# Side-chain substitutions in a minibinder against a Pseudomonadota methyltransferase domain

The starting design was a helical minibinder of 72 residues, modelled against a methyltransferase domain-containing protein from Pseudomonadota.

Target sequence: MSTTAASKSQSSHFDQAAADWDQRPTSQQLMVVPSRLMAEVAFGIDDRVLDLGAGTGLLATAIASKVTQVTAIDMSEPMLAVLDAKGHANIRTVLGNVAQYSKEHLGQYSAIVSCMVLHHIPDTAETFRALADLLQPGGRIALVDLFAEDGTFHGTPEENAEKGVQHHGFDPEALRALAAEVGLVDIKFQPIAEVQQRNGRAYPLFLMTGHLR

Starting binder sequence: SDEDESAQERFNRLFIEEFERFLEEARRRAEENGENPEDEIDAQFFDFLDFFYDSYYEDYPDDFAAFFGSLQ

Computed backbone of the complex, before any changes:
């Protein structure tokens, strides 16, 4: 793997043999998630959807074809730059923290979605409070993340720290309790996908659904 | 350079600068070949990430680990 600056300006040779950046098999395996989520949760033209931790837009771009507007919020300026470059006129990107954002956008969304973001956010209870504040009455959640695991999904403890991992997945009953505290009801968990990691282990993902009363 | 700019902010700026060059080249190549620019961008994005990794990982290993982790 080259680390030299000599390759910067030569990016015009975009055809180079690919084979190589094996460190991101998770993102490729997640490509099944949008269609599976949308098979369980219907979106229509009247929906206003927030994609929490949208990244490069895995969920946002898929949902944008069904709704009038998607707001894609993320803390990563580079991720949102990639999403913006995809040119979806009805996706609005927001660089920011969802807890702060919720204070100025009360009740504005009919649905909130996320994929593989919750385990990077330190305060899960605060996050659920922010989601409830952002939802209109009857508004829905559809959140995808890891079932509780032993910390090996992201590698060593050092790799976990470097990647900003805050939780080793979640216990559904713990999430159900947090959701109930903020007024979310009809909470349902179901398996939605599995991610095979380089250690040879498969890690199941849940889809968590519910709605604000 | 701005002394208030953190290492993270510098990494983000460099990413965006290189990504803008990538977009400009991908759109130019698509135009030359009579192809859809979005298809060219999608086809070349991981090659761009490989280029960016090779160019900057040594100077920003922690920022790369965080960025790569957020793609997982």
């Amino acid at each position: 793997m080259s680390t030299t600056a000599a390759s910067k300006s030569q990016s015009s040779h975009f055809d180079q043999a690919a084979a190589d950046w094996d460190q991101r098999p998770t993102s490729q395996q997640l490509m099944v998630v949008p269609s599976r989520l949308m098979a369980e949760v219907a979106f229509g033209i009247d929906d206003r959807v927030l994609d929490l931790g949208a990244g490069t837009g895995l969920l946002a771009t898929a949902i944008a074809s069904k709704v009038t507007q998607v707001t894609a919020i993320d803390m990563s300026e580079p991720m949102l730059a990639v999403l913006d470059a995809k040119g979806h006129a009805n996706i609005r990107t927001v660089l920011g923290n969802v807890a702060q954002y919720s204070k100025e956008h009360l009740g504005q969304y009919s649905a909130i979605v996320s994929c593989m973001v919750l385990h990077h956010i330190p305060d899960t209870a605060e996050t659920f409070r922010a989601l409830a504040d952002l939802l209109q009455p009857g508004g829905r959640i559809a959140l995808v993340d890891l079932f509780a695991e032993d910390g090996t999904f992201h590698g060593t403890p050092e790799e976990n720290a470097e990647k900003g991992v805050q939780h080793h997945g979640f216990d559904p009953e713990a999430l159900r309790a947090l959701a109930a505290e903020v007024g979310l009801v009809d909470i349902k968990f179901q398996p939605i996908a599995e991610v095979q990691q380089r250690n040879g282990r498969a890690y199941p993902l849940f889809l968590m659904t519910g709605h604000l009363r | 350079s701005d002394e208030d700019e953190s290492a993270q902010e510098r990494f983000n700026r460099l990413f965006i600068e290189e990504f803008e060059r990538f977009l400009e080249e991908a759109r130019r190549r698509a135009e030359e070949n009579g192809e859809n620019p979005e298809d060219e961008i999608d086809a070349q994005f991981f090659d761009f990430l490989d280029f960016f990794y090779d160019s900057y990982y040594e100077d920003y290993p922690d920022d790369f680990a965080a960025f790569f982790g957020s793609l997982q």

The binder's first helix lay along the target's E77, P78, V82 and A85, using N12, F15, I16, F19 and L23. Its second helix set F45, F46 and L49 against the target's V82, R24 and W21, respectively. From the third helix, F67, F68 and L71 covered the target's P78, M79 and W21, while the binder's D62 sat near the like charge of target E162. The binder's last residue, Q72, rested on target T26.

Every structure and outcome here was computed, with no affinity measurements behind them. Each round was built on and compared with the best design so far, called the working design.

## Round 1: F46L and F67I

The binder's F46, in helix 2, lay against target R24, and F67, in helix 3, covered target P78 and M79. Exchanging both rings for aliphatic side chains was predicted to diminish binding. The variant had no reliable pose. Flat rings may suit arginine and proline surfaces better than branched chains do, though either substitution could have been responsible.

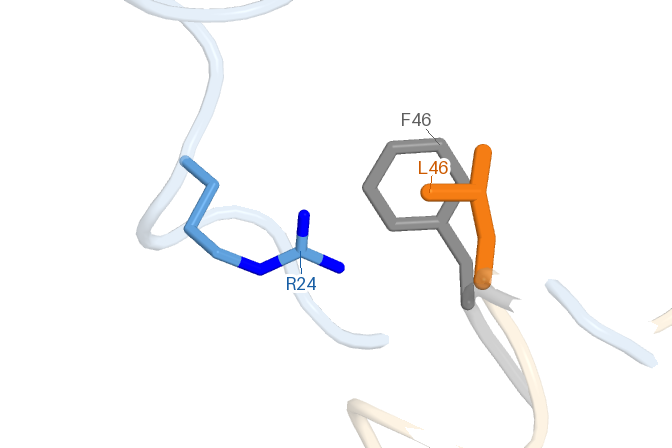
F46L laid onto the earlier pose beside target R24, with the old side chain gray, the new one orange and target residues blue. In every panel, a dashed line is a polar contact in that particular model; only those that persist from model to model count as bonds in the text.

## Round 2: L49M

L49, in the binder's second helix, packed against target W21. With methionine there, the design was less likely to bind, by the model, and could not be placed with confidence. Methionine is also hydrophobic but is longer and more flexible, so leucine's compact shape may have mattered beside the tryptophan.

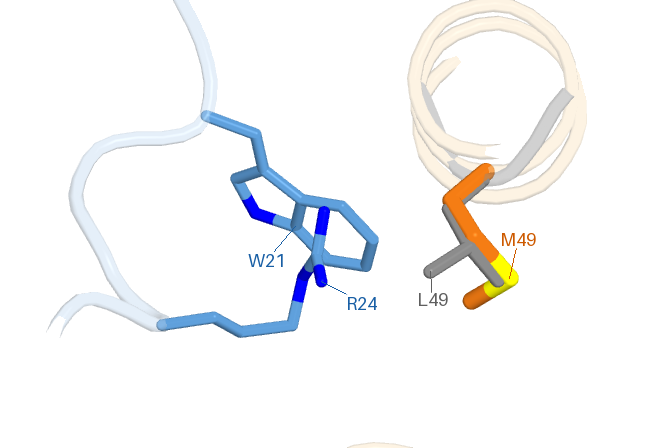
L49M laid onto the earlier pose, with target W21 and R24.

## Round 3: F15W, F51W and A65D

The binder's F15 sat on target P78 and V82, while F51 grazed target K8 and A65 grazed target E162 and K163. Together the substitutions were predicted to diminish binding. No dependable pose emerged. Tryptophan may have been too bulky at position 15, or the new aspartate may have been repelled by target E162.

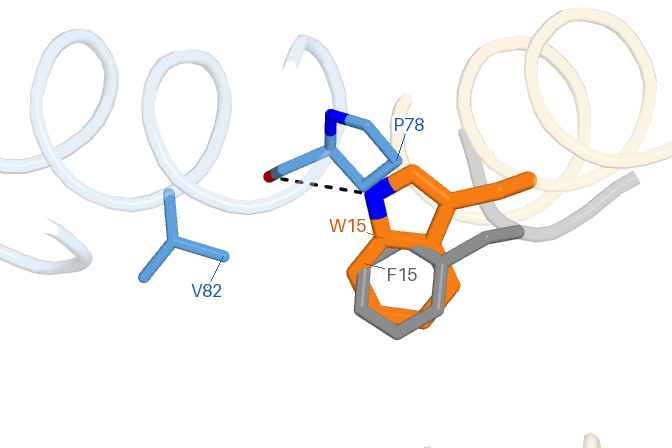
F15W with target P78 and V82.

## Round 4: F67N and L71E

In the binder's third helix, F67 contacted target P78 and M79, and L71 also contacted M79. The model rated this polar pair less likely to bind and left its placement uncertain. An amide and a carboxylate would probably cover that nonpolar patch poorly, since both are costly to remove from water.

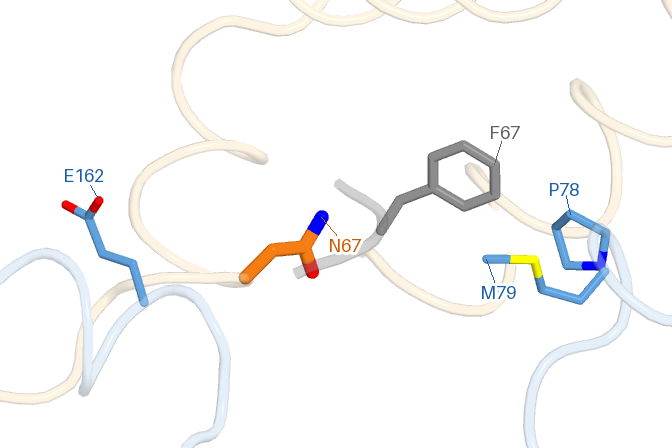
F67N laid onto the earlier pose, with target P78, M79 and E162.

## Round 5: F51W and S55K

Both positions lay in binder helix 2, where F51 brushed target K8 and S55 had no stable contact. Predicted binding was essentially unchanged, and the pair was not kept. The pose shifted, but neither new residue engaged the target steadily. This tolerance suggested that F15W or A65D, rather than F51W, lay behind the result of round 3.

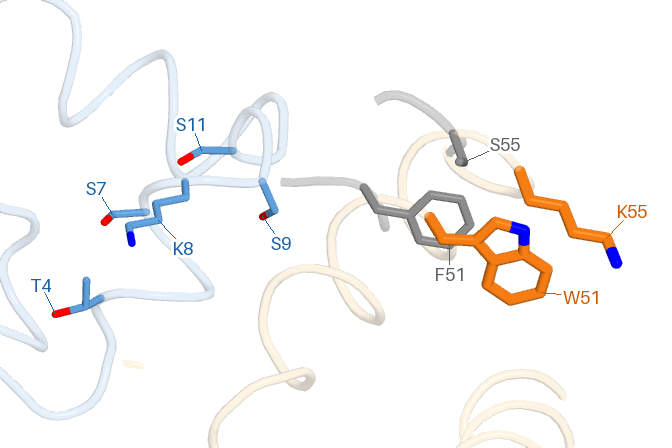
F51W and S55K, with target T4, S7, K8, S9 and S11.

## Round 6: Y53I and F67Y

The binder's Y53, in helix 2, made no lasting target contact, whereas F67 lay on target P78 and M79. These substitutions diminished predicted binding and left no trustworthy pose. Tyrosine's hydroxyl may have fitted poorly on the nonpolar patch. Isoleucine, asparagine and tyrosine at position 67 had now all accompanied losses, suggesting a preference for phenylalanine, although none was tested alone.

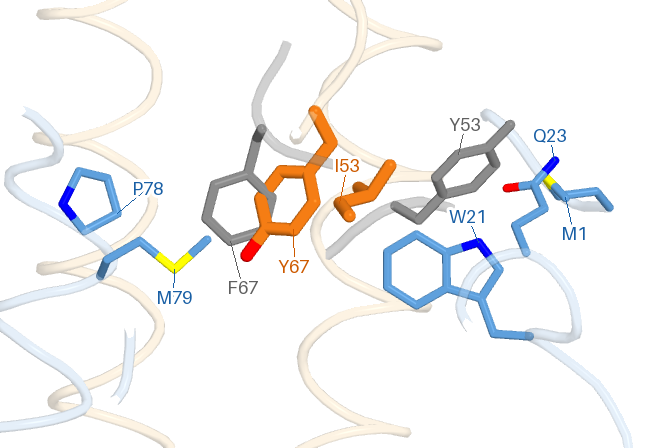
F67Y and Y53I laid onto the earlier pose, with target M1, W21, Q23, P78 and M79.

## Round 7: L71G

L71, at the end of binder helix 3, packed on target M79. Glycine made the design less likely to bind, by the model, and its position on the target was unresolved. Glycine offers no side chain to cover the methionine and tends to loosen helices, and either effect could explain the loss.

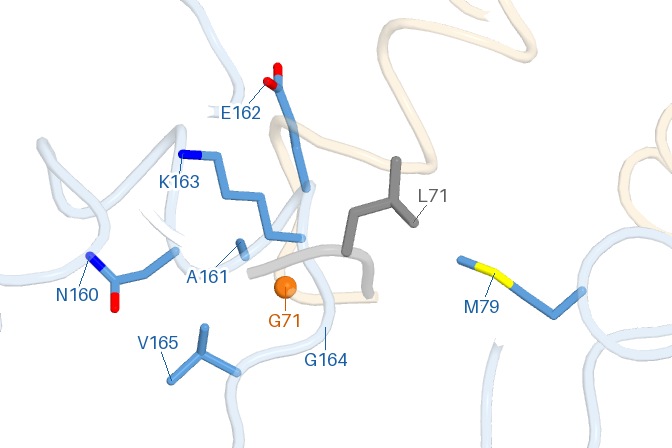
L71G laid onto the earlier pose, with target M79 and the stretch from N160 to V165.

## Round 8: Y53E and A66R

The binder's Y53 had no steady partner, and A66, in helix 3, only skimmed target E162 and K163. The pair was predicted to boost binding and entered the working design.

E53 also lacked a steady contact, while R66 lightly touched target A161 through G164. The pose shifted, and the backbone of binder Q72 gained hydrogen bonds to target H119 and H154. Arginine may have complemented the acidic E162, but no salt bridge appeared, and the gain could have come from either substitution reseating the binder.

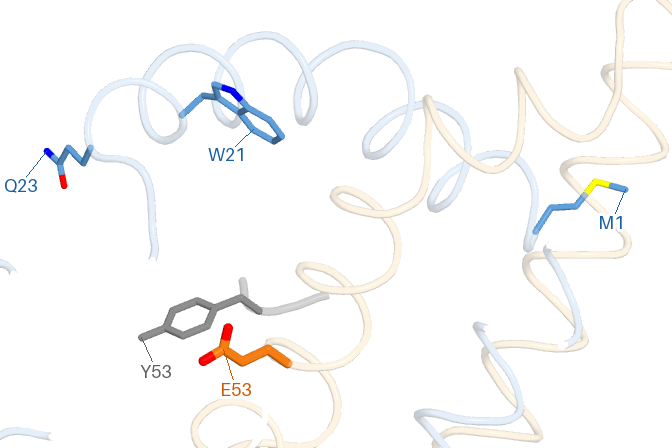
Y53E with target M1, W21 and Q23.

## Round 9: Q44S and R66S

In the working design, Q44 of helix 2 packed on target Q10, and R66 skirted target A161 through G164. Shortening both to serine was predicted to diminish binding sharply. No credible pose remained. Serine probably could not span either gap and also favors helices less, but the two effects were not separated.

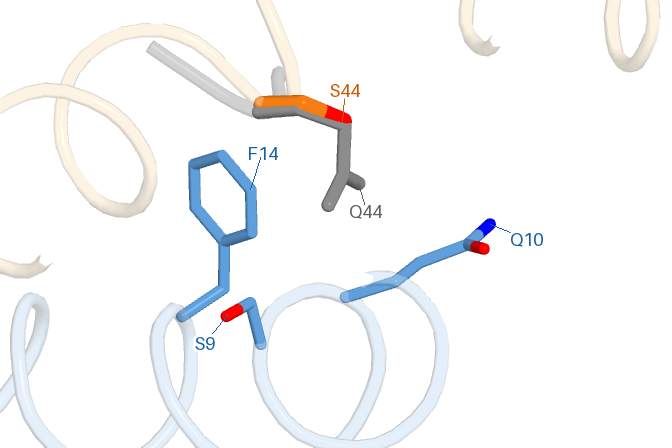
Q44S laid onto the earlier pose, with target S9, Q10 and F14.

## Round 10: E38A, F68L and Q72F

The binder's E38, in helix 2, grazed target K86, and F68 no longer had a steady contact. Q72 packed on target T26 and H154, with backbone hydrogen bonds to H119 and H154. This variant was far more likely to bind, by the model, and all three substitutions were carried forward.

In a shifted pose, A38 packed on target K86 and L68 on target W21. F72 nestled among target Q23, T26, S27 and L30, and its backbone bonded to target H120 as well as H119 and H154. Elsewhere, binder I16 reached target A81, binder I41 reached target A85, and binder R27 hydrogen-bonded to the A85 backbone. Burying a ring at the binder's tip was a plausible source of the gain, though the smaller residues at 38 and 68 may also have allowed a closer fit.

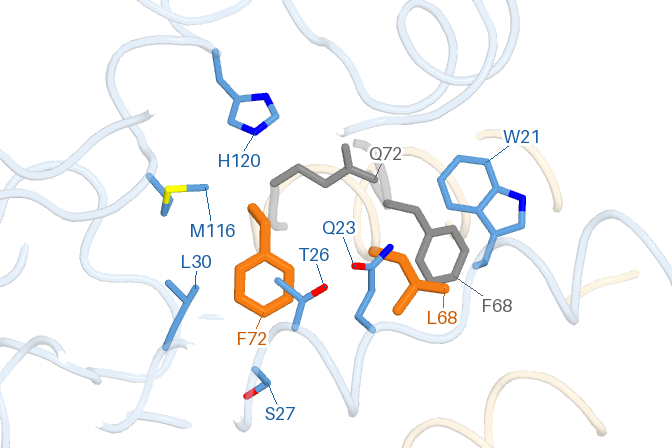
Q72F and F68L, with target W21, Q23, T26, S27, L30, M116 and H120.

## Round 11: F15D

F15, in the binder's first helix, covered target P78 and V82. Aspartate alone caused a large drop in predicted binding, with no convincing pose. A short, charged side chain presumably left this hydrophobic surface uncovered. Together with the less clear-cut F15W result, this pointed to a nonpolar ring of phenylalanine's size.

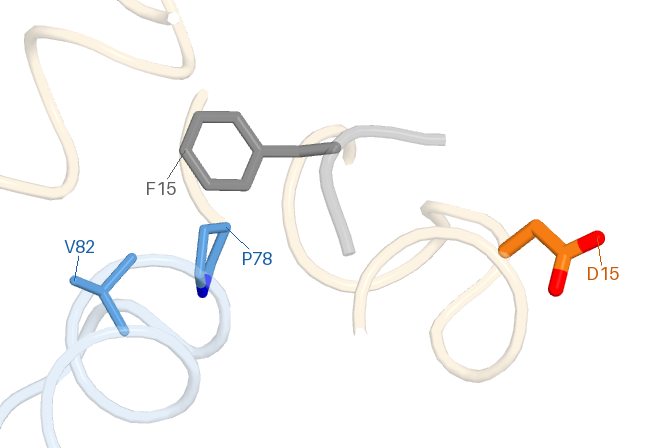
F15D laid onto the earlier pose, with target P78 and V82.

## Round 12: F19V

One helical turn along, binder F19 packed on target V82 and A85. By the model, the valine variant was much less likely to bind. The pose shifted so that V19 met target P78 and binder L23 met target V82. Binder N12, F15 and I16 lost their contacts with target P78, V82 and A81, respectively. The large ring had apparently held the helix in register, which valine was too small to do.

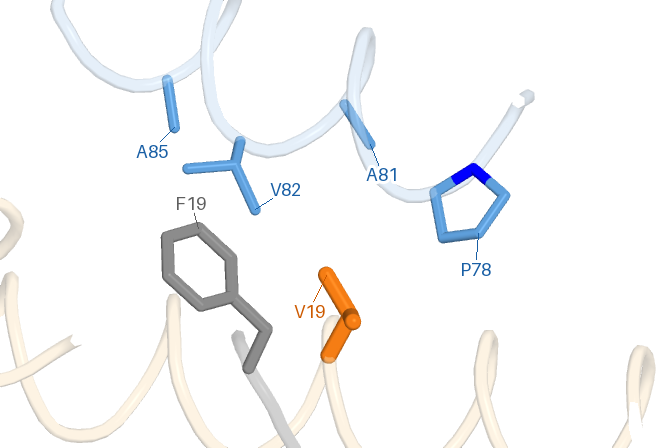
F19V with target P78, A81, V82 and A85.

## Round 13: A65K

By now the binder's A65, in helix 3, rested on target W21. Lysine was predicted to boost binding and was retained.

K65 kept the W21 contact, packed on target E162 and formed a salt bridge with it. Binder E53 also gained contact with target F14, and the backbone of binder L68 bonded to target Q23. Lysine probably suited the site because its hydrocarbon stem could lie on the tryptophan while its charged tip reached the glutamate. Aspartate, tried in round 3, would have offered the opposite charge.

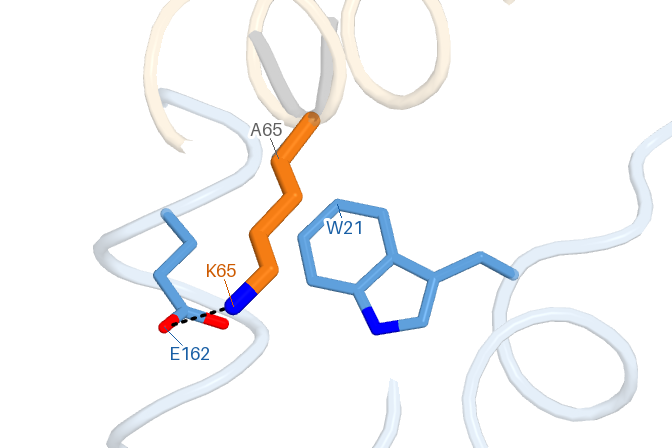
A65K with target W21 and E162.

## Round 14: P37L and L71M

The binder's P37, in helix 2, had no stable contact, and L71 packed on target Q23 and M79. The model judged the variant more likely to bind, and it became the working design.

L37 lightly touched target A85, while M71 kept leucine's partners. Binder F72 gained target M116, although binder I16 lost target P78 and binder R27 lost its bond to the target's A85 backbone. Methionine preserved the nonpolar cover that glycine and glutamate lacked, and its flexibility may have let F72 settle further. Replacing proline may also have helped the helix, so the credit remained shared.

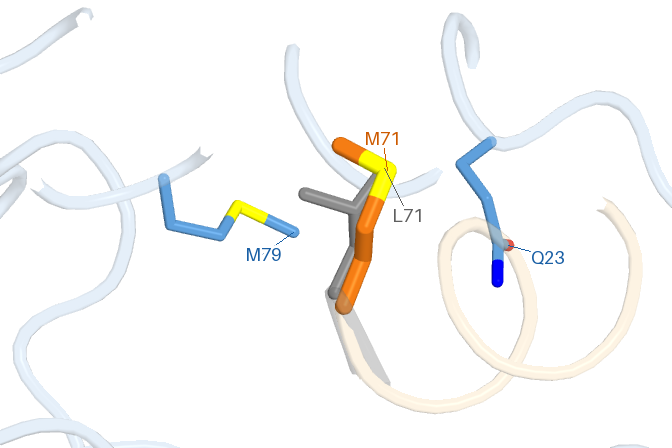
L71M with target Q23 and M79.

## Round 15: R10E and E24V

The binder's R10 and E24 lay in helix 1, neither in steady contact with the target. Substituting them was predicted to diminish binding greatly. The binder adopted a different pose, yet neither new residue held a target contact. Direct contacts did not explain the loss; altered charge balance or helix stability might have contributed.

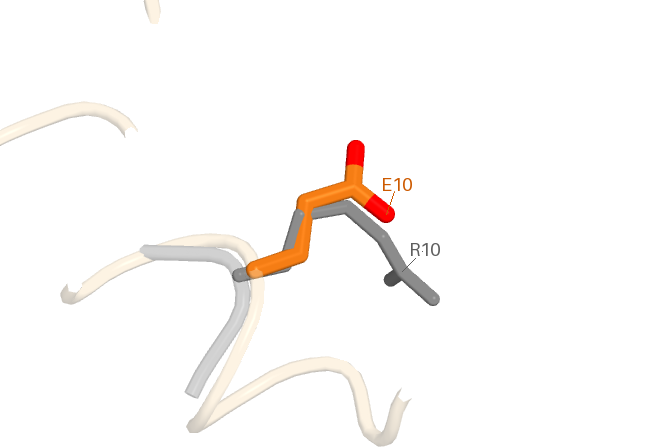
R10E with the old binder laid onto the new pose, and no target residue near enough to draw.

## Round 16: D4G and Y60F

D4 and Y60 sat in binder loops without lasting target contacts. The variant was about as likely to bind as the working design, by the model, and was set aside. Both new residues stayed unengaged. Binder I16 regained target P78, while binder F15 lost target V82 and binder E53 lost target F14, apparently with little net effect.

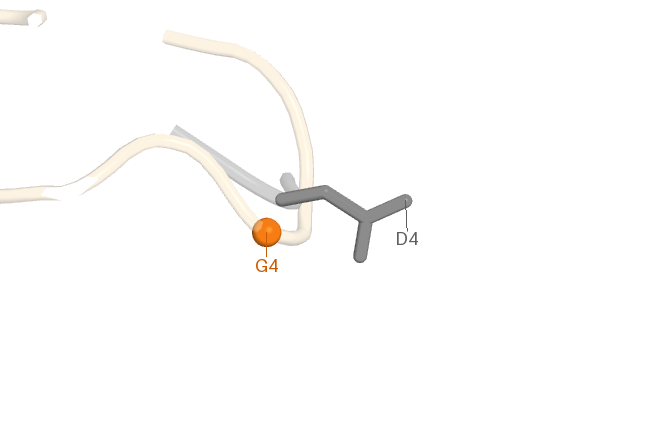
D4G with the old binder laid onto the new pose, and no target residue within drawing range.

## Round 17: F48A, F51E and R66F

The binder's F48 and F51, in helix 2, had no steady target partners, and R66 just reached target E162. Predicted binding fell steeply with these substitutions.

None of the new residues made a stable contact. As the pose shifted, binder L68 gained target P78, but binder I16 lost target A81, and binder F46 lost both its packing on target Q23 and its backbone bond to target R24. The removed rings may have supported the binder's fold. Alternatively, the positive charge at 66 may have mattered, as round 9 also suggested without isolating it.

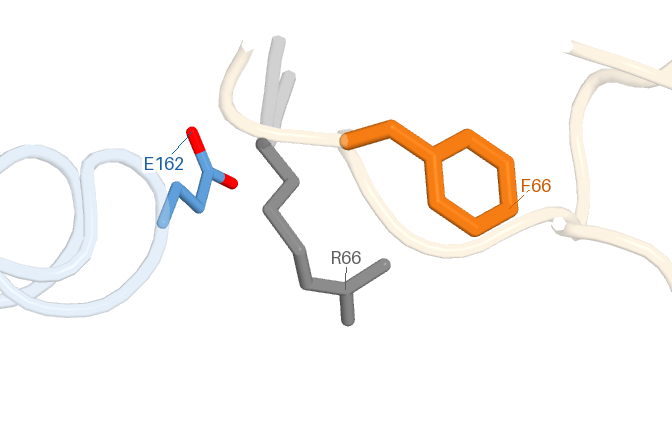
R66F with target E162.

## Round 18: E3P, E35I and E40Q

Binder E3 and E35 lay in loops and E40 in helix 2, all without steady target contacts. Removing these charges left predicted binding much the same, and the variant was not adopted. The replacements remained unengaged, and a new contact between binder D54 and target S11 brought no evident benefit.

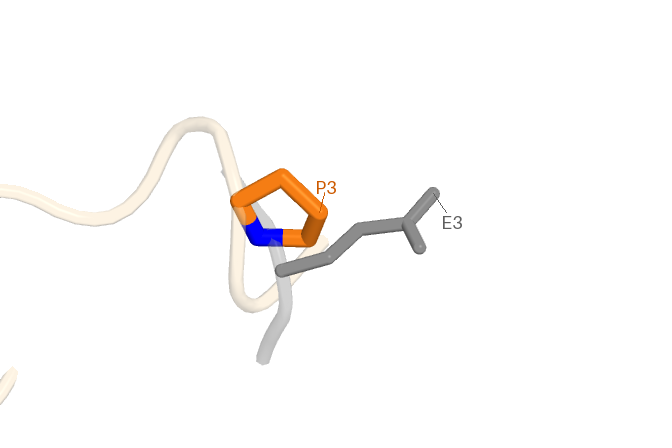
E3P, with no target residue close enough to draw.

## The final design

The best design overall came from round 14 and carried P37L, E38A, Y53E, A65K, A66R, F68L, L71M and Q72F. It was far more likely to bind than the starting design, by the model, and its interface was predicted with confidence.

Final binder sequence: SDEDESAQERFNRLFIEEFERFLEEARRRAEENGENLADEIDAQFFDFLDFFEDSYYEDYPDDFKRFLGSMF

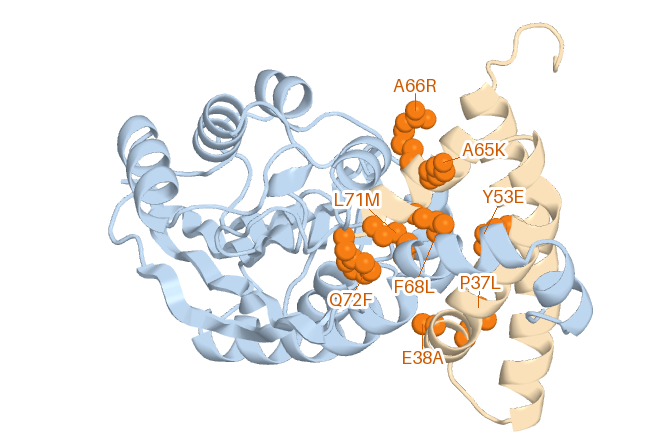
The final complex, with the target pale blue, the binder pale orange and side chains that differ from the start shown as orange spheres.

## What the predictions favored on this target

The predictions favored broad hydrophobic cover over the target's P78, M79, V82 and A85. Binder F15 and F19 had the clearest support from single substitutions, with phenylalanine also favored at 67 and a sizeable nonpolar residue, leucine or methionine, at 71. At the binder's tip, F72 fitted among target Q23, T26, S27, L30 and M116, with backbone bonds to target H119 and H154, although its contribution was never isolated.

Around this core, the model favored complementary charge. Lysine at binder position 65 spanned target W21 and E162, and binder D42 and D50 formed salt bridges with target K86 and R24. The results also supported keeping binder L49 and, more tentatively, F46 and R66.

The substitutions to avoid, by these predictions, were small or polar residues over the hydrophobic patch and probably acidic ones facing target E162. Positions away from the target also called for care, since several tolerated change but the pair at binder positions 10 and 24 greatly diminished predicted binding.